# Nanobody variants against a Streptomyces HEAT repeat protein

The target is a HEAT repeat domain-containing protein from Streptomyces, possibly a single domain of it.

Target sequence: MESAWEELNGSHAGRRRDLCLDAVGDVLETGRLTASEAERAVERLIGIAVCDEDHWVRESALHAVCTASTHYALPYRVVEPLAVGVDAFEPLLLPYVLAILGCTHDQAALPAVERFLQHSSPDVRREAEEAVSELHWSRGSARPTAP

Starting nanobody (VHH), numbered sequentially along the chain: QVQLQESGGGLVQAGGSLRLSCAASGSIRRINAGGWYRQAPGKEREFVAGISSRGTTEYADSVKGRFTISRDNAKNTVYLQMNSLKPEDTAVYYCAVSDTFSMAGYTDGEDFYNYWGQGTQVTVSS

This is the structural model for those sequences.
């Protein structure tokens, strides 16, 4: 983890910053961090996702948060900046954001997610539907069979 | 630009096995989901198997227990292991992938996939 963060901040890492974030995601995927360590990493990743100018850096940050949301219970307060800024994400990135919000299992995420149920992109609509389902079920069990 | 290359098709006797591979190259960053479809002459293309971003799998009823889908993210490759092949499995098999992440269970809708391969022929002789 720390070596990936250090390489991200190095002078030459600017061209490969997305790979540094993918490495952070790989560590999160192991599930071996404490919940506190994972939340701190996710907070840094979310800051990058909302603020960075590089599309692929933003994508890698969001992918790493999605990976963390599969292995850790992330409270809504940690991912709330994604909901507040949801309109700033382009369609390719929206499925990541919607998945992260759905995995909180917190009704606070629902207003941000519901707005995308009629989005023009099939991928965005599908993920919005899945996120709404996760939020209504509140337990995160295996999904019902898709239609 | 993304290119999908299927391989591993061919002629096999009934009861035999084949392993299909689908390697993604070009500007794809990652395979978030993979699927296999097939089309026999005069029929509509049908779903065979899918693997989601989370690694969950789904199969058409006609292939359950005989086919296994898998993925190797390091190689950007999706596989279909086909065992106990029947003449009814004869078709052109198409690989499909999505680079869009989803926490959802797999969907068998063709609109879910961004990229499609050219197809590989599988022929099962009686």
């Amino acid at each position: 983890m720390e070596s990936a963060w250090e390489e991200l901040n190095g002078s030459h890492a600017g061209r490969r910053r997305d790979l540094c974030l993918d490495a952070v995601g790989d560590v999160l995927e192991t599930g071996r961090l404490t919940a506190s360590e994972a939340e701190r990493a996710v907070e840094r990743l979310i800051g990058i996702a909302v603020c960075d100018e590089d599309h692929w850096v933003r994508e890698s940050a969001l992918h790493a948060v999605c990976t963390a949301s599969t292995h850790y219970a992330l409270p809504y307060r940690v991912v709330e900046p994604l909901a507040v800024g949801v309109d700033a994400f382009e369609p390719l990135l929206l499925p990541y954001v919607l998945a992260i919000l759905g995995c909180t299992h917190d009704q606070a995420a629902l207003p941000a997610v519901e707005r995308f149920l009629q989005h023009s992109s099939p991928d965005v609509r599908r993920e919005a539907e899945e996120a709404v389902s996760e939020l209504h079920w509140s337990r995160g069990s295996a999904r019902p069979t898709a239609p | 630009q993304v290119q999908l290359q299927e391989s591993g098709g061919g002629l096999v006797q009934a009861g035999g096995s084949l392993r299909l591979s689908c390697a993604a190259s070009g500007s794809i960053r990652r395979i978030n989901a993979g699927g296999w479809y097939r089309q026999a002459p005069g029929k509509e293309r049908e779903f065979v198997a899918g693997i989601s971003s989370r690694g969950t799998t789904e199969y058409a009823d006609s292939v359950k227990g005989r086919f296994t889908i898998s993925r190797d993210n390091a190689k950007n490759t999706v596989y279909l292991q086909m065992n106990s092949l029947k003449p009814e499995d004869t078709a052109v098999y198409y690989c499909a992938v999505s680079d869009t992440f989803s926490m959802a269970g797999y969907t068998d809708g063709e609109d879910f996939y961004n990229y499609w391969g050219q197809g590989t022929q599988v022929t099962v002789s009686s």

All structures and effects here are computed from predicted models of the complex, and none is measured.

## 1. R29D

Binder R29, in CDR1, forms salt bridges with target D18 and E59, lies against W56 and hydrogen-bonds to S60. Replacing it with aspartate is predicted to destabilize the complex. The variant has no reliable placement on the target, probably because the change removes both salt bridges and brings a negative charge to an acidic patch. The starting design remains the running best.

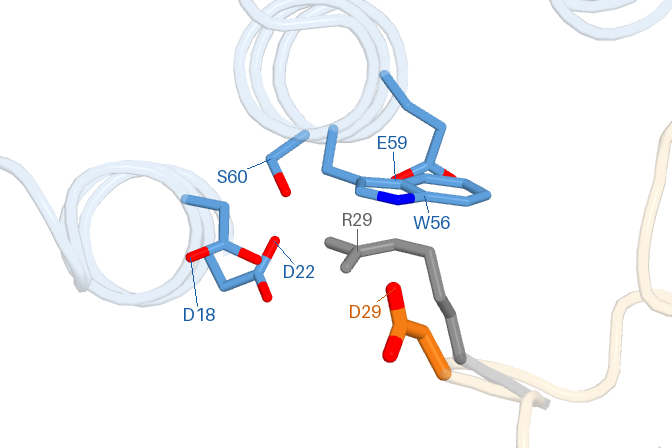
R29D laid onto the earlier pose near target D18, W56 and E59, with the old side chain gray, the new one orange and target residues blue. Here and below, any dashes link polar atoms that lie close in one sampled model; only those that persist from model to model count as bonds in the text.

## 2. T100I, A104S, F112E

All three changes are in CDR3. Binder T100 rests against target D123 and hydrogen-bonds to it, A104 contacts target E130, and F112 grazes target R126. Together they are predicted to destabilize the complex severely and are dropped. The binder's position becomes uncertain, so no new contacts can be read and no single change can be blamed.

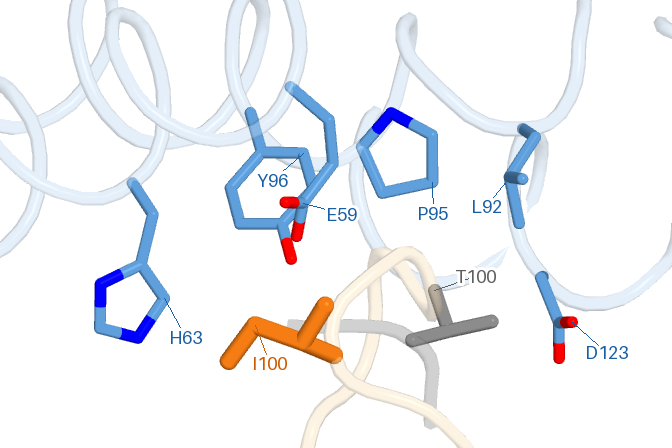
T100I laid onto the earlier pose, near target L92, P95, Y96 and D123.

## 3. T100V, T107Q

Binder T100 again gives up the hydroxyl that can hydrogen-bond to target D123, while T107, also in CDR3, has no lasting target contact. The pair is predicted to stabilize the complex and becomes the running best.

V100 sits against target P95 and D123, and Q107 just reaches target R126. Valine has nearly the shape of threonine but is nonpolar, which may suit the proline ring. The two changes are not tested separately.

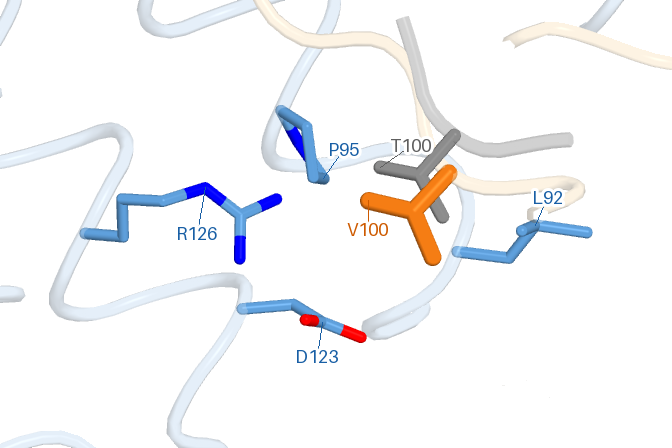
T100V near target L92, P95, D123 and R126.

## 4. M103T

In CDR3, binder M103 leans on target A99 and makes a backbone hydrogen bond to E127. Threonine here is predicted to stabilize the complex and is carried forward.

T103 keeps the backbone bond, adds a second hydrogen bond to target E127 and contacts E130. A short hydroxyl side chain plausibly suits these glutamates better than methionine does. The pose also shifts, which may contribute: binder R30 gains a hydrogen bond to target S60, and binder R29 gains one to the backbone of target W56 while losing a salt bridge with D22.

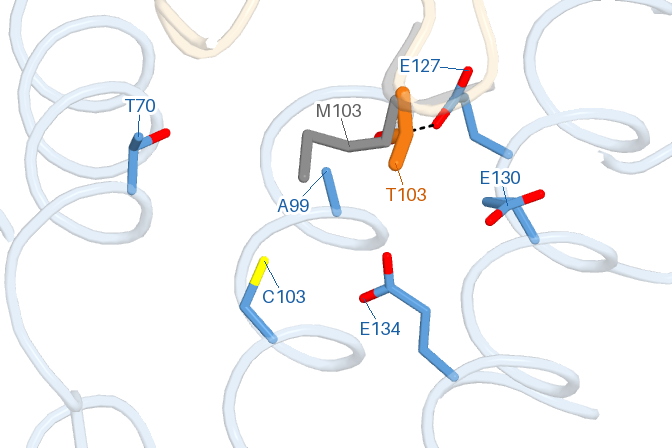
M103T among target A99, E127 and E130.

## 5. S53F, F101W, Y106F

Binder S53, in CDR2, brushes target H63 and T67. In CDR3, F101 nestles among target C66, P95, Y96, A99 and E127, with a backbone hydrogen bond to R126, while Y106 has no stable contact. This variant is predicted to destabilize the complex strongly and is not kept.

The pose shifts, with F53 and W101 both against target H63. W101 retains target C66, P95 and Y96 but loses A99, E127 and the bond to R126. The larger rings may crowd the site, though their effects cannot be separated.

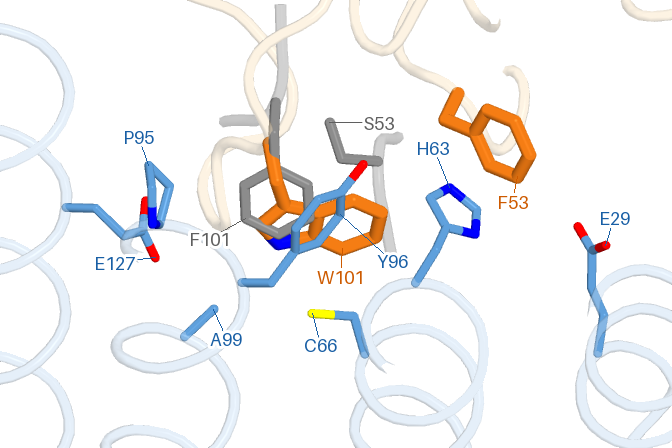
F101W and S53F near target H63, C66, P95 and Y96.

## 6. F112R

Binder F112 makes no consistent target contact in the running best. On its own, arginine here is predicted to destabilize the complex, so phenylalanine stays.

In a shifted pose, R112 lies against target R126, bringing two positive charges together. Binder R29 and R30 also lose a hydrogen bond each. Repulsion in this particular arrangement is a plausible cause.

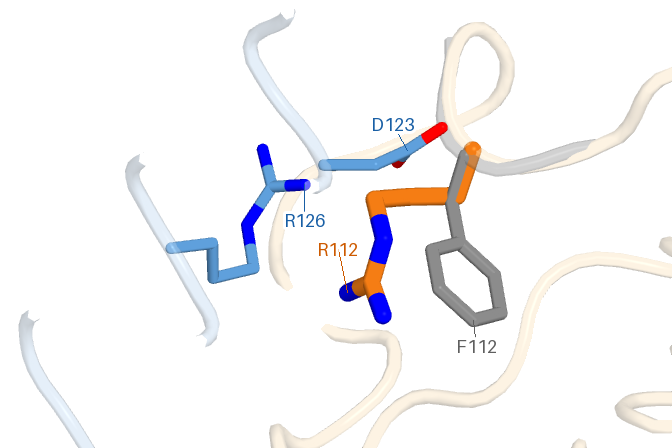
F112R near target D123 and R126, with the old binder laid onto the new pose.

## 7. N32H, T56V

Binder N32, in CDR1, hydrogen-bonds to target Y96, and binder T56, in CDR2, touches target T70. The prediction is that these changes destabilize the complex, and neither is retained.

H32 preserves the hydrogen bond and adds ring contact with target Y96, but V56 leaves the target. As the pose shifts, binder R54 loses its contact with target C66 and its backbone bond to T70. A looser CDR2 may explain the result, although either change could be responsible.

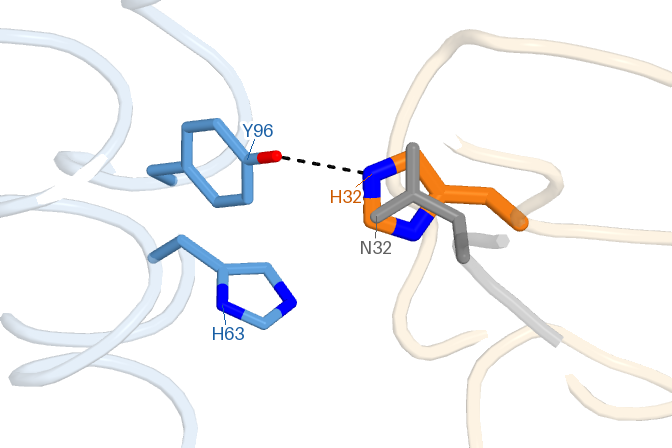
N32H beside target H63 and Y96.

## 8. G55V, F101L, Y106D

Binder G55, in CDR2, lightly touches target E29 and T70. Binder F101 occupies its site around target P95 and Y96, and Y106 has no regular contact. The combination is predicted to destabilize the complex greatly and is discarded.

No dependable pose emerges. Leucine may fill the site less well than a flat aromatic ring, but valine could also strain CDR2, and aspartate adds negative charge near an acidic target.

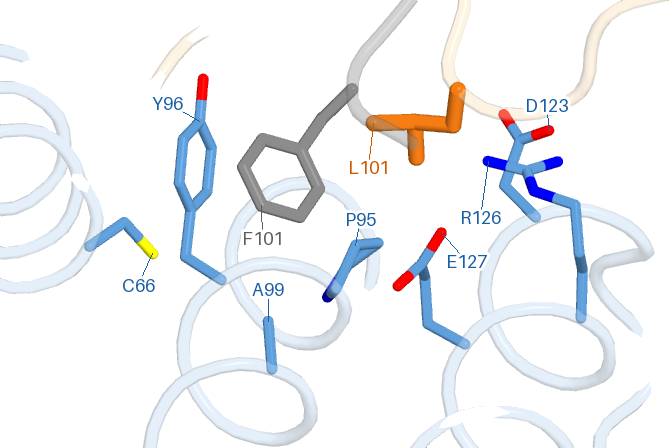
F101L laid onto the earlier pose, among target C66, P95, Y96 and A99.

## 9. R29G

Glycine removes the side chain of binder R29, which pairs with target D18 and E59, lies along W56, and hydrogen-bonds to S60 and the W56 backbone. This is predicted to destabilize the complex, and R29 stays.

G29 only skims target R15 and W56, and the pose shifts. Since glycine brings no opposing charge, the result suggests that the arginine's own contacts matter.

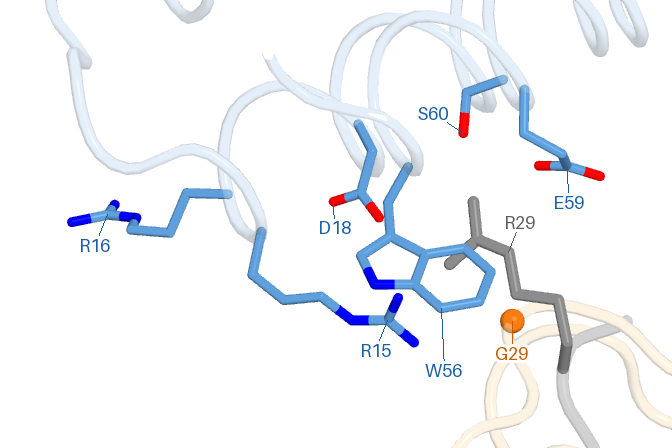
R29G near target R15, D18, W56, E59 and S60.

## 10. T56S, T103M, G105F

Binder T56 touches target T70, T103 holds target E127 through two hydrogen bonds and contacts E130, and G105, in CDR3, has no persistent contact. The three changes are predicted to destabilize the complex considerably, leaving the running best as it is.

S56 meets target P147, F105 lies along target T145 to P147, and M103 spreads over target A99, E130, A131 and E134. However, both bonds to E127 disappear, as does a salt bridge from binder R54 to target E134. The added surface contact apparently fails to replace these polar links, consistent with variant 4.

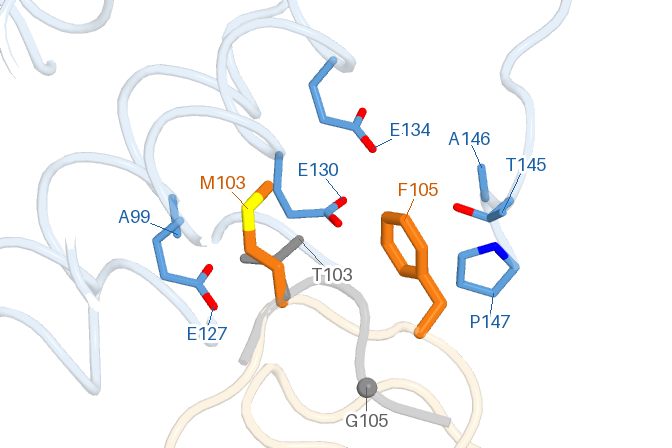
T103M and G105F near target E127, E130, E134 and T145 to P147.

## 11. R29V, R30K, R54Y

Three binder arginines change at once. R29 pairs with target D18 and E59. R30 pairs with target D22 and E59, hydrogen-bonds to S60 and lies against H63. R54, in CDR2, contacts target C66, bonds through backbone to T70 and pairs with E134. Replacing them is predicted to destabilize the complex sharply, so all three stay.

The binder cannot be placed with confidence. Losing two positive charges is a likely cause, and lysine may not reproduce the several hydrogen bonds that arginine offers.

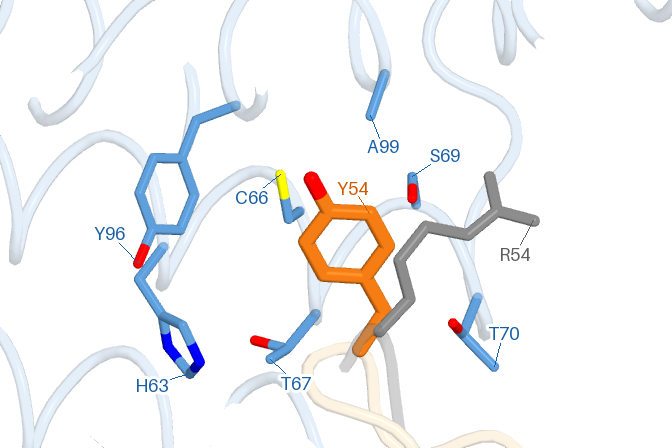
R54Y laid onto the earlier pose, near target C66, T67, S69 and T70.

## 12. G109D

Binder G109, in CDR3, has no sustained contact with the target. Aspartate is predicted to leave the stability of the complex essentially unchanged and is not adopted. The pose shifts and some contacts are exchanged elsewhere, but D109 stays clear of the target, which probably explains why its charge is tolerated.

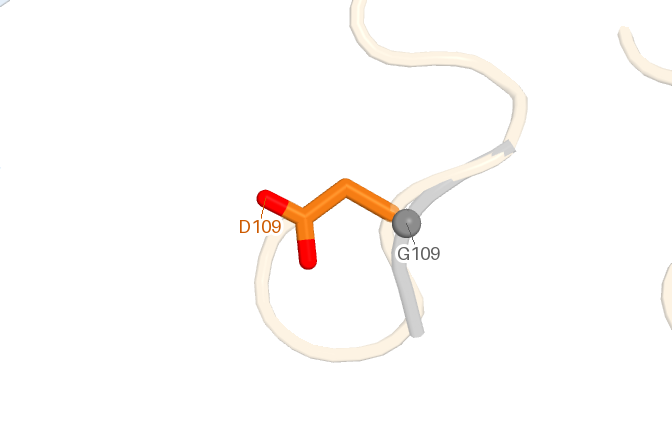
G109D, with the old binder laid onto the new pose and no target residue close enough to draw.

## 13. R30M, S53G, Y106D

Binder R30 bridges target D22 and E59 and also contacts S60 and H63. Binder S53 grazes target H63 and T67, and Y106 has no stable partner. These changes are predicted to destabilize the complex heavily and are set aside.

The binder takes a different pose, in which M30 has no lasting contact, G53 makes a backbone hydrogen bond to target E134, and D106 brushes target H136. Loss of the R30 salt bridges could account for the move, though it is not tested alone.

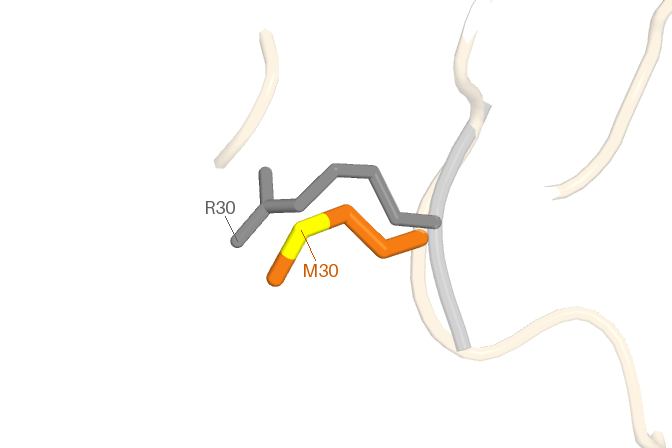
R30M, with the old binder laid onto the new pose and no target residue close enough to draw.

## 14. A104S, Q107T, F112R

Binder A104 only just touches target E130, while Q107 and F112 have no consistent contacts. Q107T restores the starting residue. Together the changes are predicted to stabilize the complex, giving a new running best.

None of the new residues contacts the target steadily, so their own contacts do not explain the gain. In the shifted pose, binder R29 regains its salt bridge with target D22 and lies closer against D18 and E59. R112 no longer meets target R126 as it does in variant 6, which suggests that its effect depends on the surrounding loop.

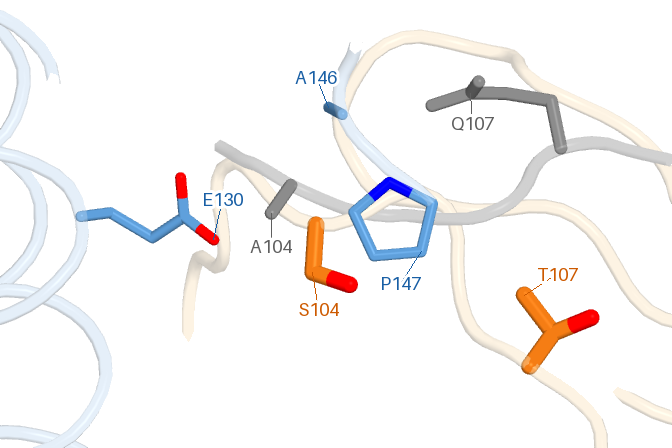
A104S and Q107T, with target E130, A146 and P147.

## 15. N32D, S102A

Binder N32 hydrogen-bonds to target Y96, and S102, in CDR3, makes slight contact with target E127. The pair is predicted to destabilize the complex by a wide margin and is dropped.

The pose is too uncertain to give contacts. Aspartate brings negative charge to a largely acidic face, and alanine removes a hydroxyl that bonds to target E127 in some designs. Either could matter.

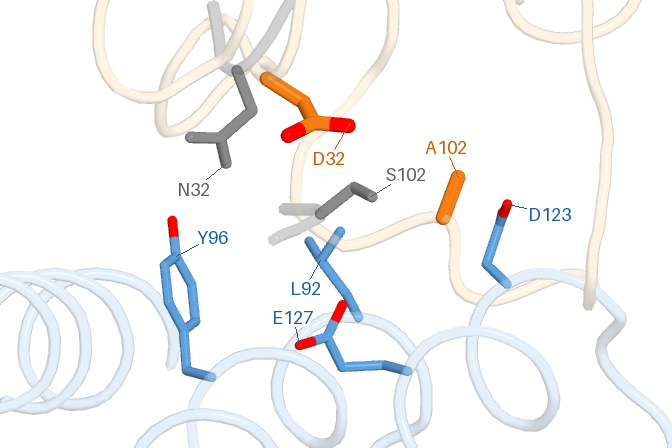
N32D and S102A laid onto the earlier pose, near target Y96, D123 and E127.

## 16. R54G, G105N

Binder R54 now rests against target T70, and G105 has no regular contact. This variant is predicted to destabilize the complex markedly, and the running best stands.

The binder settles in a different pose, with the G54 backbone bonding to target R15 and D26, and N105 grazing target E29 and H71. R54 may help orient the binder, although replacing G105 could also reshape CDR3.

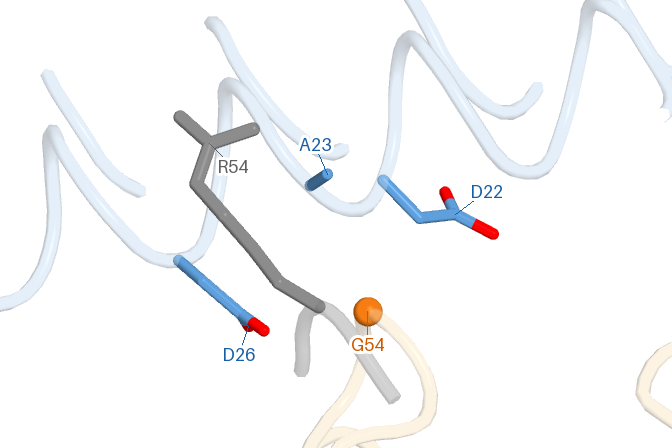
R54G near target D22, A23 and D26, with the old binder laid onto the new pose.

## 17. R29I, R54L

Binder R29 forms salt bridges with target D18, D22 and E59, hydrogen-bonds to S60 and lies along W56, with the like-charged R16 nearby. Binder R54 touches target T70. Two nonpolar replacements are predicted to destabilize the complex greatly, and neither is kept.

I29 fits against target H55, W56, E59 and L92 but makes no salt bridges, and L54 loses contact. Hydrophobic packing seems a poor substitute for charge pairing at position 29, though R54L may share the cost.

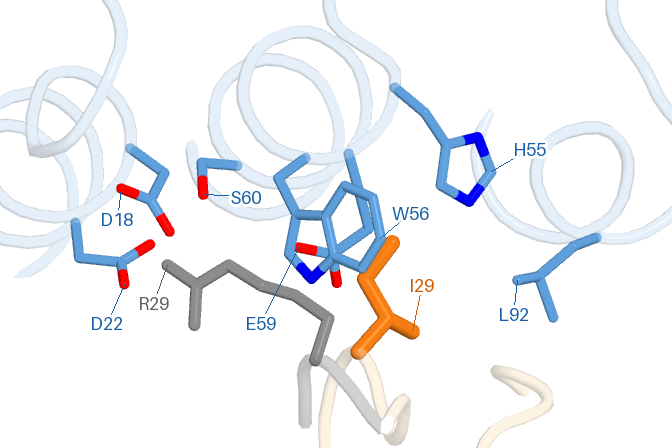
R29I near target H55, W56, E59 and L92.

## 18. T103L, G105I

Binder T103 makes two hydrogen bonds to target E127, while G105 has no steady partner. The changes are predicted to destabilize the complex and are not carried forward.

L103 keeps the backbone bond and reaches target A99, C103 and E134, but loses the second bond to E127. I105 stays off the target, and binder F101 loses contact with target P95. The result fits a preference for a small polar residue at binder position 103, although G105I may contribute.

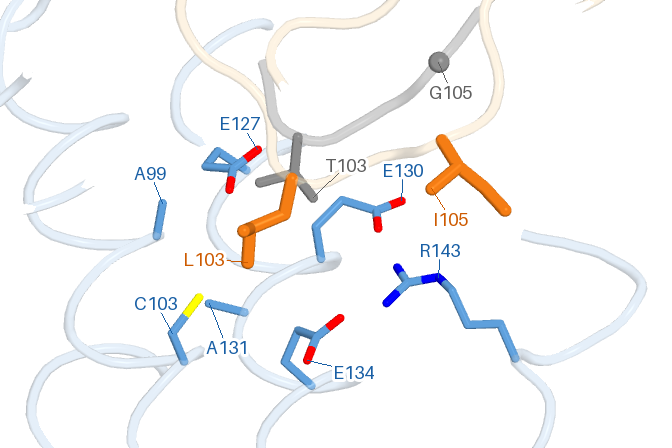
T103L and G105I near target A99, C103, E127 and E134.

## The best design and what the target favors

Variant 14 is the best design overall, carrying T100V, M103T, A104S and F112R relative to the start. Its interface is modelled with confidence, and the changes together are predicted to stabilize the complex greatly.

Final sequence: QVQLQESGGGLVQAGGSLRLSCAASGSIRRINAGGWYRQAPGKEREFVAGISSRGTTEYADSVKGRFTISRDNAKNTVYLQMNSLKPEDTAVYYCAVSDVFSTSGYTDGEDRYNYWGQGTQVTVSS

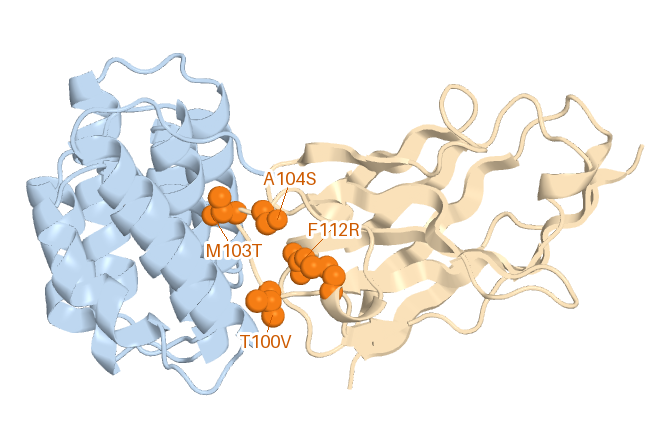
The whole final complex, with the target pale blue, the binder pale orange and side chains that differ from the start as orange spheres.

The predictions favor arginines at binder positions 29 and 30, facing the acidic patch of target D18, D22 and E59. The evidence is clearest for R29, where two separate single changes are each predicted to destabilize the complex. Binder N32 supplies a hydrogen bond to target Y96, and R54 sits against target T70, though both are changed only alongside other residues.

In CDR3, the predictions favor phenylalanine at 101 among target C66, P95, Y96 and A99, a compact valine at 100 beside target D123, and threonine at 103 to hydrogen-bond to target E127. The case for threonine is the firmest, since it is tested alone.

The predictions argue against acidic or nonpolar replacements for the CDR1 arginines, long hydrophobic side chains at binder position 103, and a positive charge pressed against target R126. With less certainty, they also disfavor resizing F101 or replacing R54.